# Antibody swaps against a DUF2283 protein

How does an antibody hold a surface where oily side chains lie among charged ones? It has to cover the oily patches without stranding a charge away from water. That is the problem posed by this site on a DUF2283 domain-containing protein from Euryarchaeota. All structures and binding outcomes here are computed, not measured.

Target sequence: MEISYDPKYDVMYIKFSDAKIVDTVEVDEGIIIDYGEHGEIVGIEIINASVRIKPKPLSEITIKIEEQAAP

Starting antibody Fv: VH: EVQLVESGGGLVQPGRSLRLSCTASGFTFSDNFIDWVRQAPGKGLEWVAEIAPMSVDHHTEYAESVKGRFTISRDDSKSIVYLQMNSLRTEDTALYYCTRLYIRLRDGPLIVYLDVWGKGTTVTVSS VL: DIQMTQSPSSVSASVGDRVTITCRASQSVGDDLNWYQQKPGKAPKLLIYKASNLQSGVPSRFSGSGSGTDFTLTISSLQPEDFASYFCQQVYSDVATFGGGTKVEME

Predicted complex (target, then binder):
Amino acid sequence: MEISYDPKYDVMYIKFSDAKIVDTVEVDEGIIIDYGEHGEIVGIEIINASVRIKPKPLSEITIKIEEQAAP
Amino acid sequence: EVQLVESGGGLVQPGRSLRLSCTASGFTFSDNFIDWVRQAPGKGLEWVAEIAPMSVDHHTEYAESVKGRFTISRDDSKSIVYLQMNSLRTEDTALYYCTRLYIRLRDGPLIVYLDVWGKGTTVTVSS
Amino acid sequence: DIQMTQSPSSVSASVGDRVTITCRASQSVGDDLNWYQQKPGKAPKLLIYKASNLQSGVPSRFSGSGSGTDFTLTISSLQPEDFASYFCQQVYSDVATFGGGTKVEME
Repeated sequence: MEISYDPKYDVMYIKFSDAKIVDTVEVDEGIIIDYGEHGEIVGIEIINASVRIKPKPLSEITIKIEEQAAP
Repeated sequence: EVQLVESGGGLVQPGRSLRLSCTASGFTFSDNFIDWVRQAPGKGLEWVAEIAPMSVDHHTEYAESVKGRFTISRDDSKSIVYLQMNSLRTEDTALYYCTRLYIRLRDGPLIVYLDVWGKGTTVTVSS
Repeated sequence: DIQMTQSPSSVSASVGDRVTITCRASQSVGDDLNWYQQKPGKAPKLLIYKASNLQSGVPSRFSGSGSGTDFTLTISSLQPEDFASYFCQQVYSDVATFGGGTKVEME
């Protein structure tokens, strides 16, 4: 998974795979999903990212993988 | 319907000033970069200026040919972009288009192009 | 500002002809190069973005190629509606300069 941000245009892209994009859908204002041949999500684009992801456009990213929790 | 409508063109003497307006509708204006592009009679296209949304501090860029004389600005509450043209010269005579910048950042490098154009407003600078 | 030089400035052609238009940048612009079509009295319309990608709704007879400084727009078999002016534009730099244009007119 790769996250790219262009500060000049304030756009962010979250890339999940290198698959060919065959369909692109704006699912909400400024939220765009790219789909591959098999319906998988190839990437998500967020325009005006600093308004939508406040207040830290790519200043820090933490990835937490939740372990199994005992009931 | 997505529209850009220019106004404020006219006949003006060299050395004078003119202010163009561009009114946007049918899209979220405050989220978008807006450009001015001009075309002299019988000539090609010339990129003039660009203004960013507030999320990028209304950052502006200008072609060298107009830098210092033209000022682009915007009023997001009214969905209007302005082009203040000072110290006008005969070579500024053109049809002035207001345009919207389309931007996508997928698979690496940016995709950037002008996707919405107005009909333009004519500026004639003549003695 | 990056200068964009188009050639030829005009071309006379007949329906069915293959038309080739070139665009040269004064410095490398990668593949950040667009092609627009403009018919008389109309605003420009995007044909190709990122040097070679056809915009939705643009006929497959249009194609683009090149990278760096040298770019080509090709119309494989000219149609009556293709008589128009064509412009390249680089969007690599902050100042997105256009080429001087190529007018494709009926022979």

Binder residues are marked HC (heavy chain) or LC (light chain), and unmarked residues are the target's. Numbering is sequential along each chain.

1. HC D31 touches N48 and R52 close to E29, while HC S55 hydrogen-bonds to D10. Is a variant with HC D to N at position 31 and S to R at position 55 predicted to be the better binder? No, it is predicted worse than the start, which stays. No reliable pose emerges, so contacts cannot explain why.

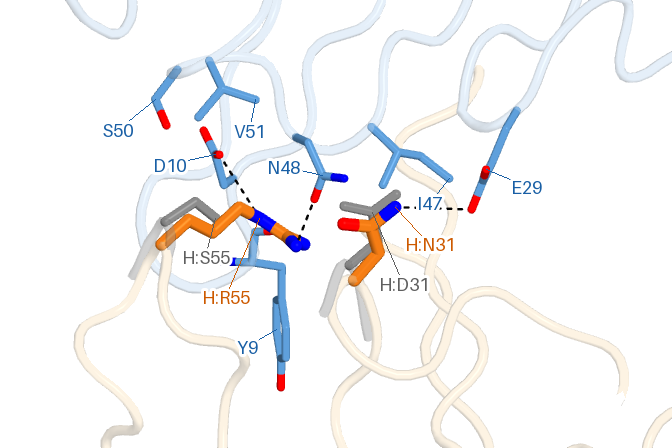
HC D31 to N and HC S55 to R near D10, E29 and N48, with old side chains gray, new ones orange and target residues blue. These views use one predicted model apiece and draw its polar contacts as dashes; the discussion ignores those that don't recur across predictions.

2. HC V56 grazes P7 through D10, and HC L105 lies against S4 through D6 and V11 through Y13. True or false: HC V to L at position 56 and L to M at position 105 would boost affinity? False; predicted affinity stays level, and neither is kept. HC L56 meets Y9 and D10, while HC M105 loses M12 and a backbone bond to E45, so gains may offset losses.

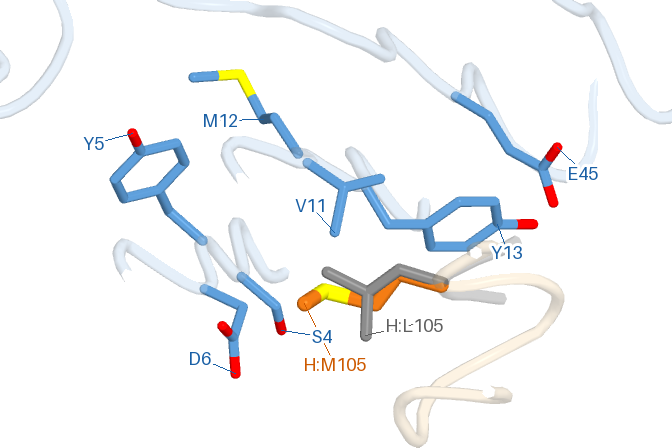
HC L105 to M beside S4, V11 and Y13.

3. HC R104 rests on I32 and forms a salt bridge with E45; LC S93 brushes K8. Do HC R to P at position 104 and LC S to R at position 93 weaken or strengthen binding? They weaken predicted binding greatly. There is no dependable pose, but proline removes a charge and may distort CDR-H3.

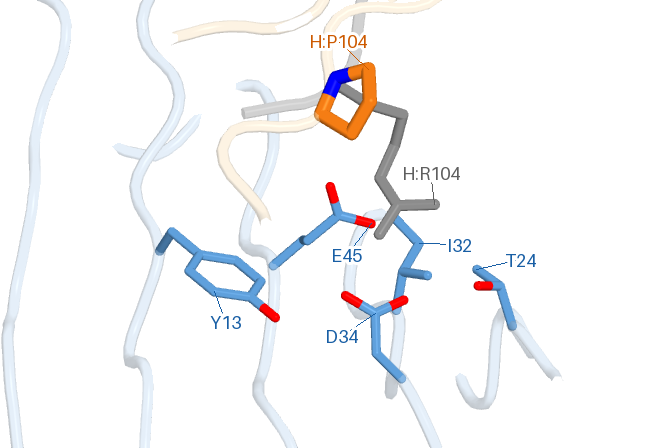
HC R104 to P near I32 and E45.

4. HC D31 pairs with R52 but sits near acidic E29, and HC D107 skims I21. Is it correct that HC D to N at position 31 with D to G at position 107 outperforms the start? Correct, as modelled; this becomes the best design so far. HC N31 gives up the salt bridge and hydrogen-bonds to E29, while HC G107 brushes Y13 and K15. Shedding negative charge against an acidic surface probably helps, at either position or both.

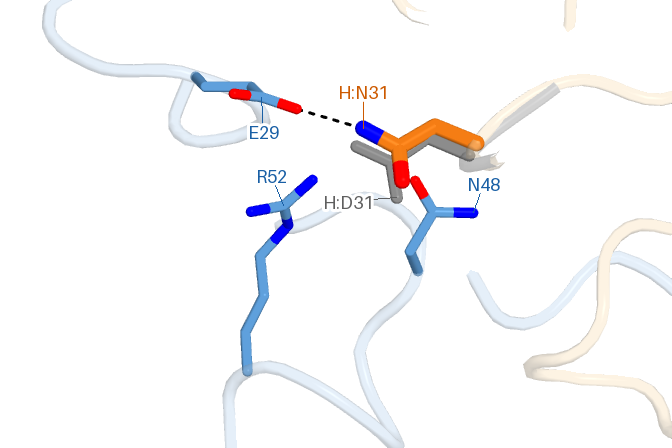
HC D31 to N among E29, N48 and R52.

5. HC I103 leans on Y9 and V11, while LC A96 has no lasting contact. Could HC I to V at position 103 and LC A to K at position 96 cost some grip? No, the predicted grip tightens, and both carry forward. HC V103 keeps both partners, and LC K96 hydrogen-bonds to Y9. That bond may outweigh repulsion from K8 and some lost CDR-H3 contacts, though neither swap is tested alone.

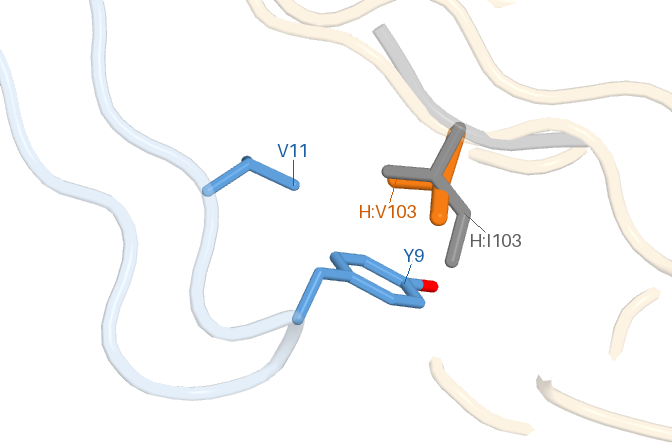
HC I103 to V against Y9 and V11.

6. HC V56 now touches D10, and HC R106 lies against I21 and E45. Is the variant with HC V to G at position 56 and R to P at position 106 predicted to bind better? No, far worse. Glycine loses contact, and proline scarcely reaches Y13, D34 and E45. Lost packing, lost charge and a constrained backbone could all contribute.

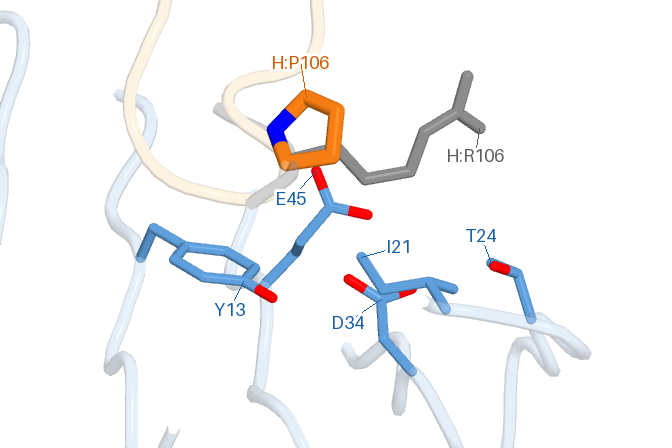
HC R106 to P near I21, D34 and E45.

7. HC L105 covers S4, Y5 and V11 through Y13, and HC L110 meets D6 and Y9. True or false: HC L to I at position 105 and L to V at position 110 would raise affinity? True; predicted affinity rises, and both are kept. HC I105 holds V11 through Y13 and adds packing and a backbone hydrogen bond with E45, while HC V110 retains its partners. Both side chains branch near the backbone, which may favor an extended shape against the target's strands.

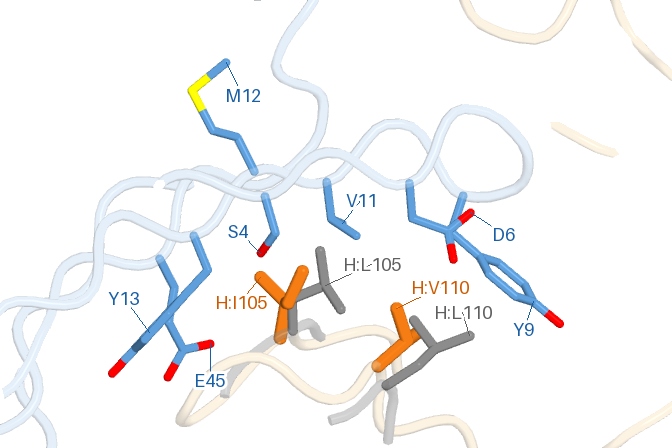
HC L105 to I and HC L110 to V beside Y9, V11, Y13 and E45.

8. HC R104 now pairs with E26 and lies across I32 and I47; HC G108 grazes S4 and Y13. Do HC R to K at position 104 and G to A at position 108 weaken or strengthen binding? They weaken it sharply in the prediction. Lysine finds no stable contact, alanine adds none, and HC I105 loses its backbone bond. Charge alone may not replace arginine's broad, flat tip, or the loop may need glycine's flexibility.

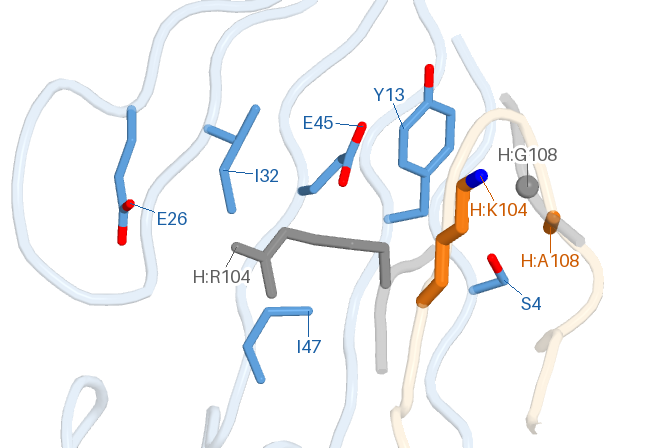
HC R104 to K and HC G108 to A near Y13, E26, I32 and I47.

9. HC N31 and HC G107 make backbone hydrogen bonds to N48 and Y13, respectively. Is it correct that HC N to T at position 31 with G to I at position 107 beats the best design so far? Incorrect; it is predicted to fall far short. Isoleucine reaches Y13, K15 and I21, and threonine still touches N48, but both backbone bonds vanish. Extra packing apparently cannot repay them.

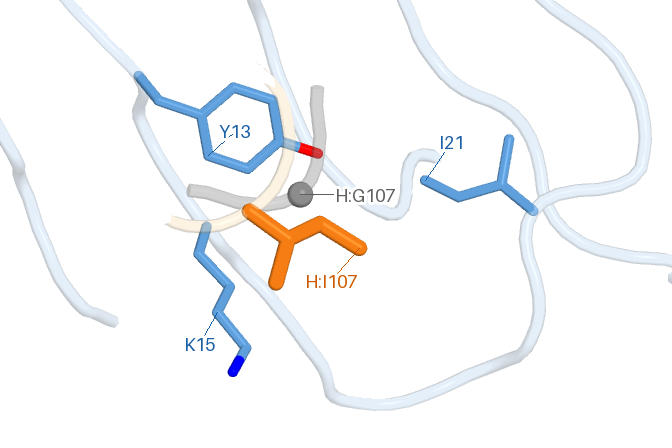
HC G107 to I beside Y13, K15 and I21.

10. HC I105 sits on V11 through Y13, while HC R106 touches I21 and T24 and pairs with E45. Could HC I to M at position 105 and R to W at position 106 cost some grip? Yes, the modelled grip loosens. Methionine keeps most contacts, but tryptophan only skims the surface, making the lost salt bridge a likely cause.

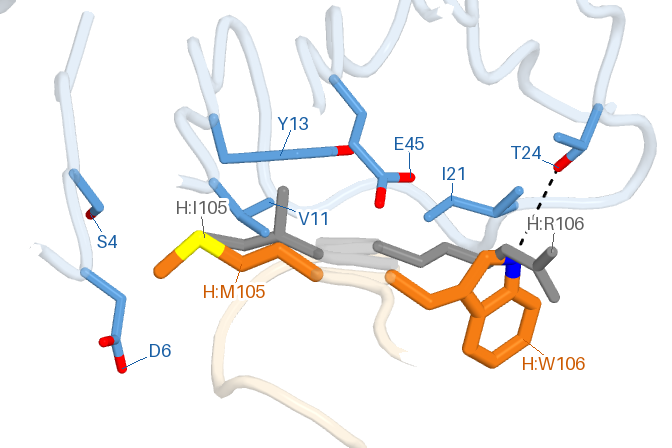
HC I105 to M and HC R106 to W near V11, Y13, I21 and E45.

11. HC S55 hydrogen-bonds to D10, and LC S93 lightly touches K8. Is the variant with HC S to R at position 55 and LC S to F at position 93 predicted to be better? No, worse. Arginine pairs with D10 and bonds to N48, while phenylalanine gains nothing. HC N31 loses its backbone bond to N48, suggesting that arginine crowds this corner.

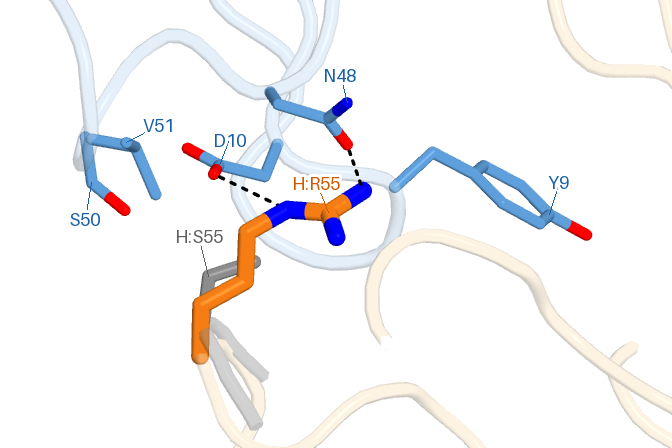
HC S55 to R beside D10 and N48.

12. HC V110 rests on D6 and Y9, and LC S93 brushes K8. True or false: HC V to L at position 110 and LC S to R at position 93 would boost affinity? False; computed affinity holds about level, and neither is kept. Leucine retains Y9 and arginine finds no partner, so both positions seem to have some tolerance.

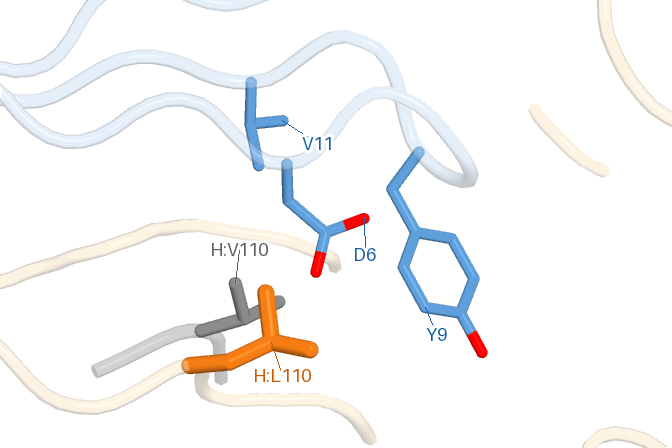
HC V110 to L near D6, Y9 and V11.

13. HC I105 contacts V11 through Y13 and E45, while HC G108 skims S4 and Y13. Do HC I to R at position 105 and G to Y at position 108 weaken or strengthen binding? Predicted binding weakens greatly. Arginine hydrogen-bonds to S4 and the V11 backbone, tyrosine hardly engages, and HC R104 and HC R106 lose some packing. Charge on an oily patch, or bulk replacing glycine, may unsettle the loop.

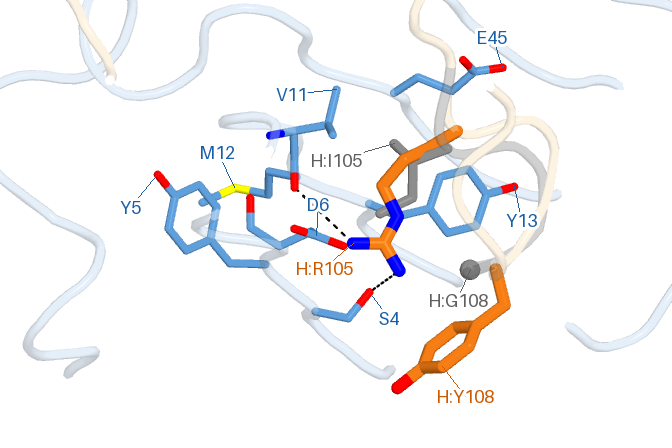
HC I105 to R and HC G108 to Y near S4, V11 and Y13.

14. Starting from those same contacts, is it correct that HC I to D at position 105 with G to A at position 108 outperforms the best design so far? Incorrect; it is predicted to do far worse. Aspartate bonds to S4 but leaves V11 and M12, and alanine makes no lasting contact. Lost hydrophobic packing is a plausible cause, although glycine is again replaced too.

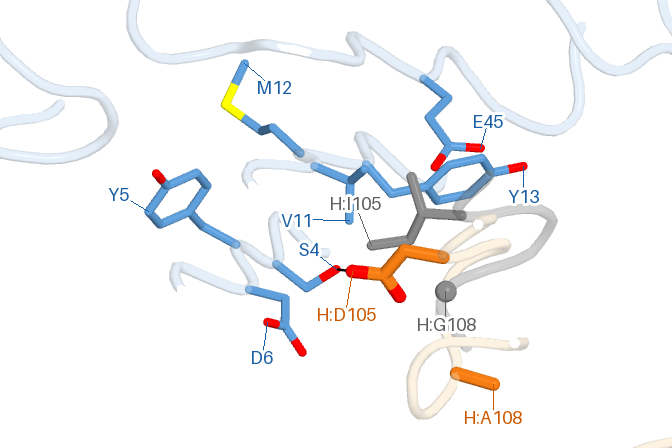
HC I105 to D and HC G108 to A near S4, V11, M12 and Y13.

15. HC I105 makes a backbone bond to E45, and HC R106 forms a salt bridge with it. Could HC I to L at position 105 and R to S at position 106 cost some grip? Yes, the predicted grip slackens. Leucine still touches V11, Y13 and E45, but serine loses contact. Giving up both polar links to E45 probably matters.

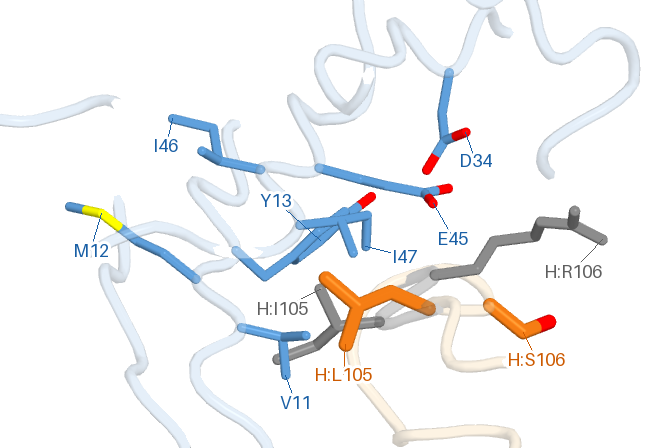
HC I105 to L and HC R106 to S beside V11, Y13 and E45.

Which design comes out best overall? Variant 7, which is predicted to bind far better than the start, with moderate confidence in its modelled interface. It carries the swaps to HC N31, HC V103, HC I105, HC G107, HC V110 and LC K96.

Final sequence: VH: EVQLVESGGGLVQPGRSLRLSCTASGFTFSNNFIDWVRQAPGKGLEWVAEIAPMSVDHHTEYAESVKGRFTISRDDSKSIVYLQMNSLRTEDTALYYCTRLYVRIRGGPVIVYLDVWGKGTTVTVSS VL: DIQMTQSPSSVSASVGDRVTITCRASQSVGDDLNWYQQKPGKAPKLLIYKASNLQSGVPSRFSGSGSGTDFTLTISSLQPEDFASYFCQQVYSDVKTFGGGTKVEME

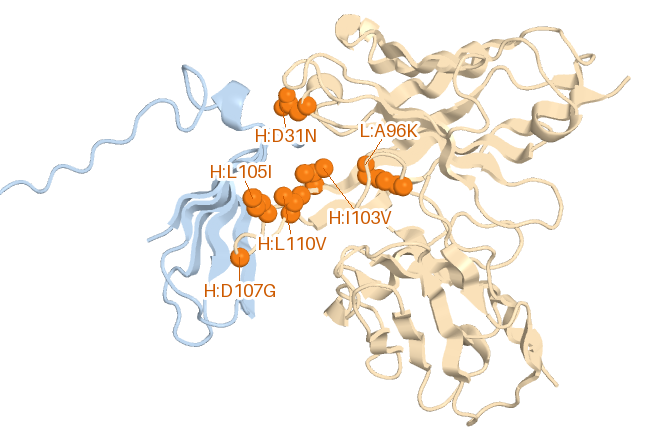
The final complex, with the target pale blue, the binder pale orange and side chains that differ from the start as orange spheres.

What does this target want from a binder? The predictions favor a CDR-H3 with a hydrophobic side chain, preferably HC I105, on V11 through Y13. Arginines flank it: HC R104 for E26 and HC R106 for E45. Y9 is surrounded by nonpolar HC F33, HC L101, HC V103, HC V110 and HC V112, with a hydrogen bond from LC K96. Neutral HC T28, HC N31 and HC S55 bond to E29, N48 and D10, respectively, and LC D94 pairs with K8.

The predictions also favor glycine at HC positions 107 and 108. They argue against replacing either arginine, especially with proline, and against charge at HC position 105 or arginine at HC position 55. Because the swaps come in pairs, each single-position preference remains an inference.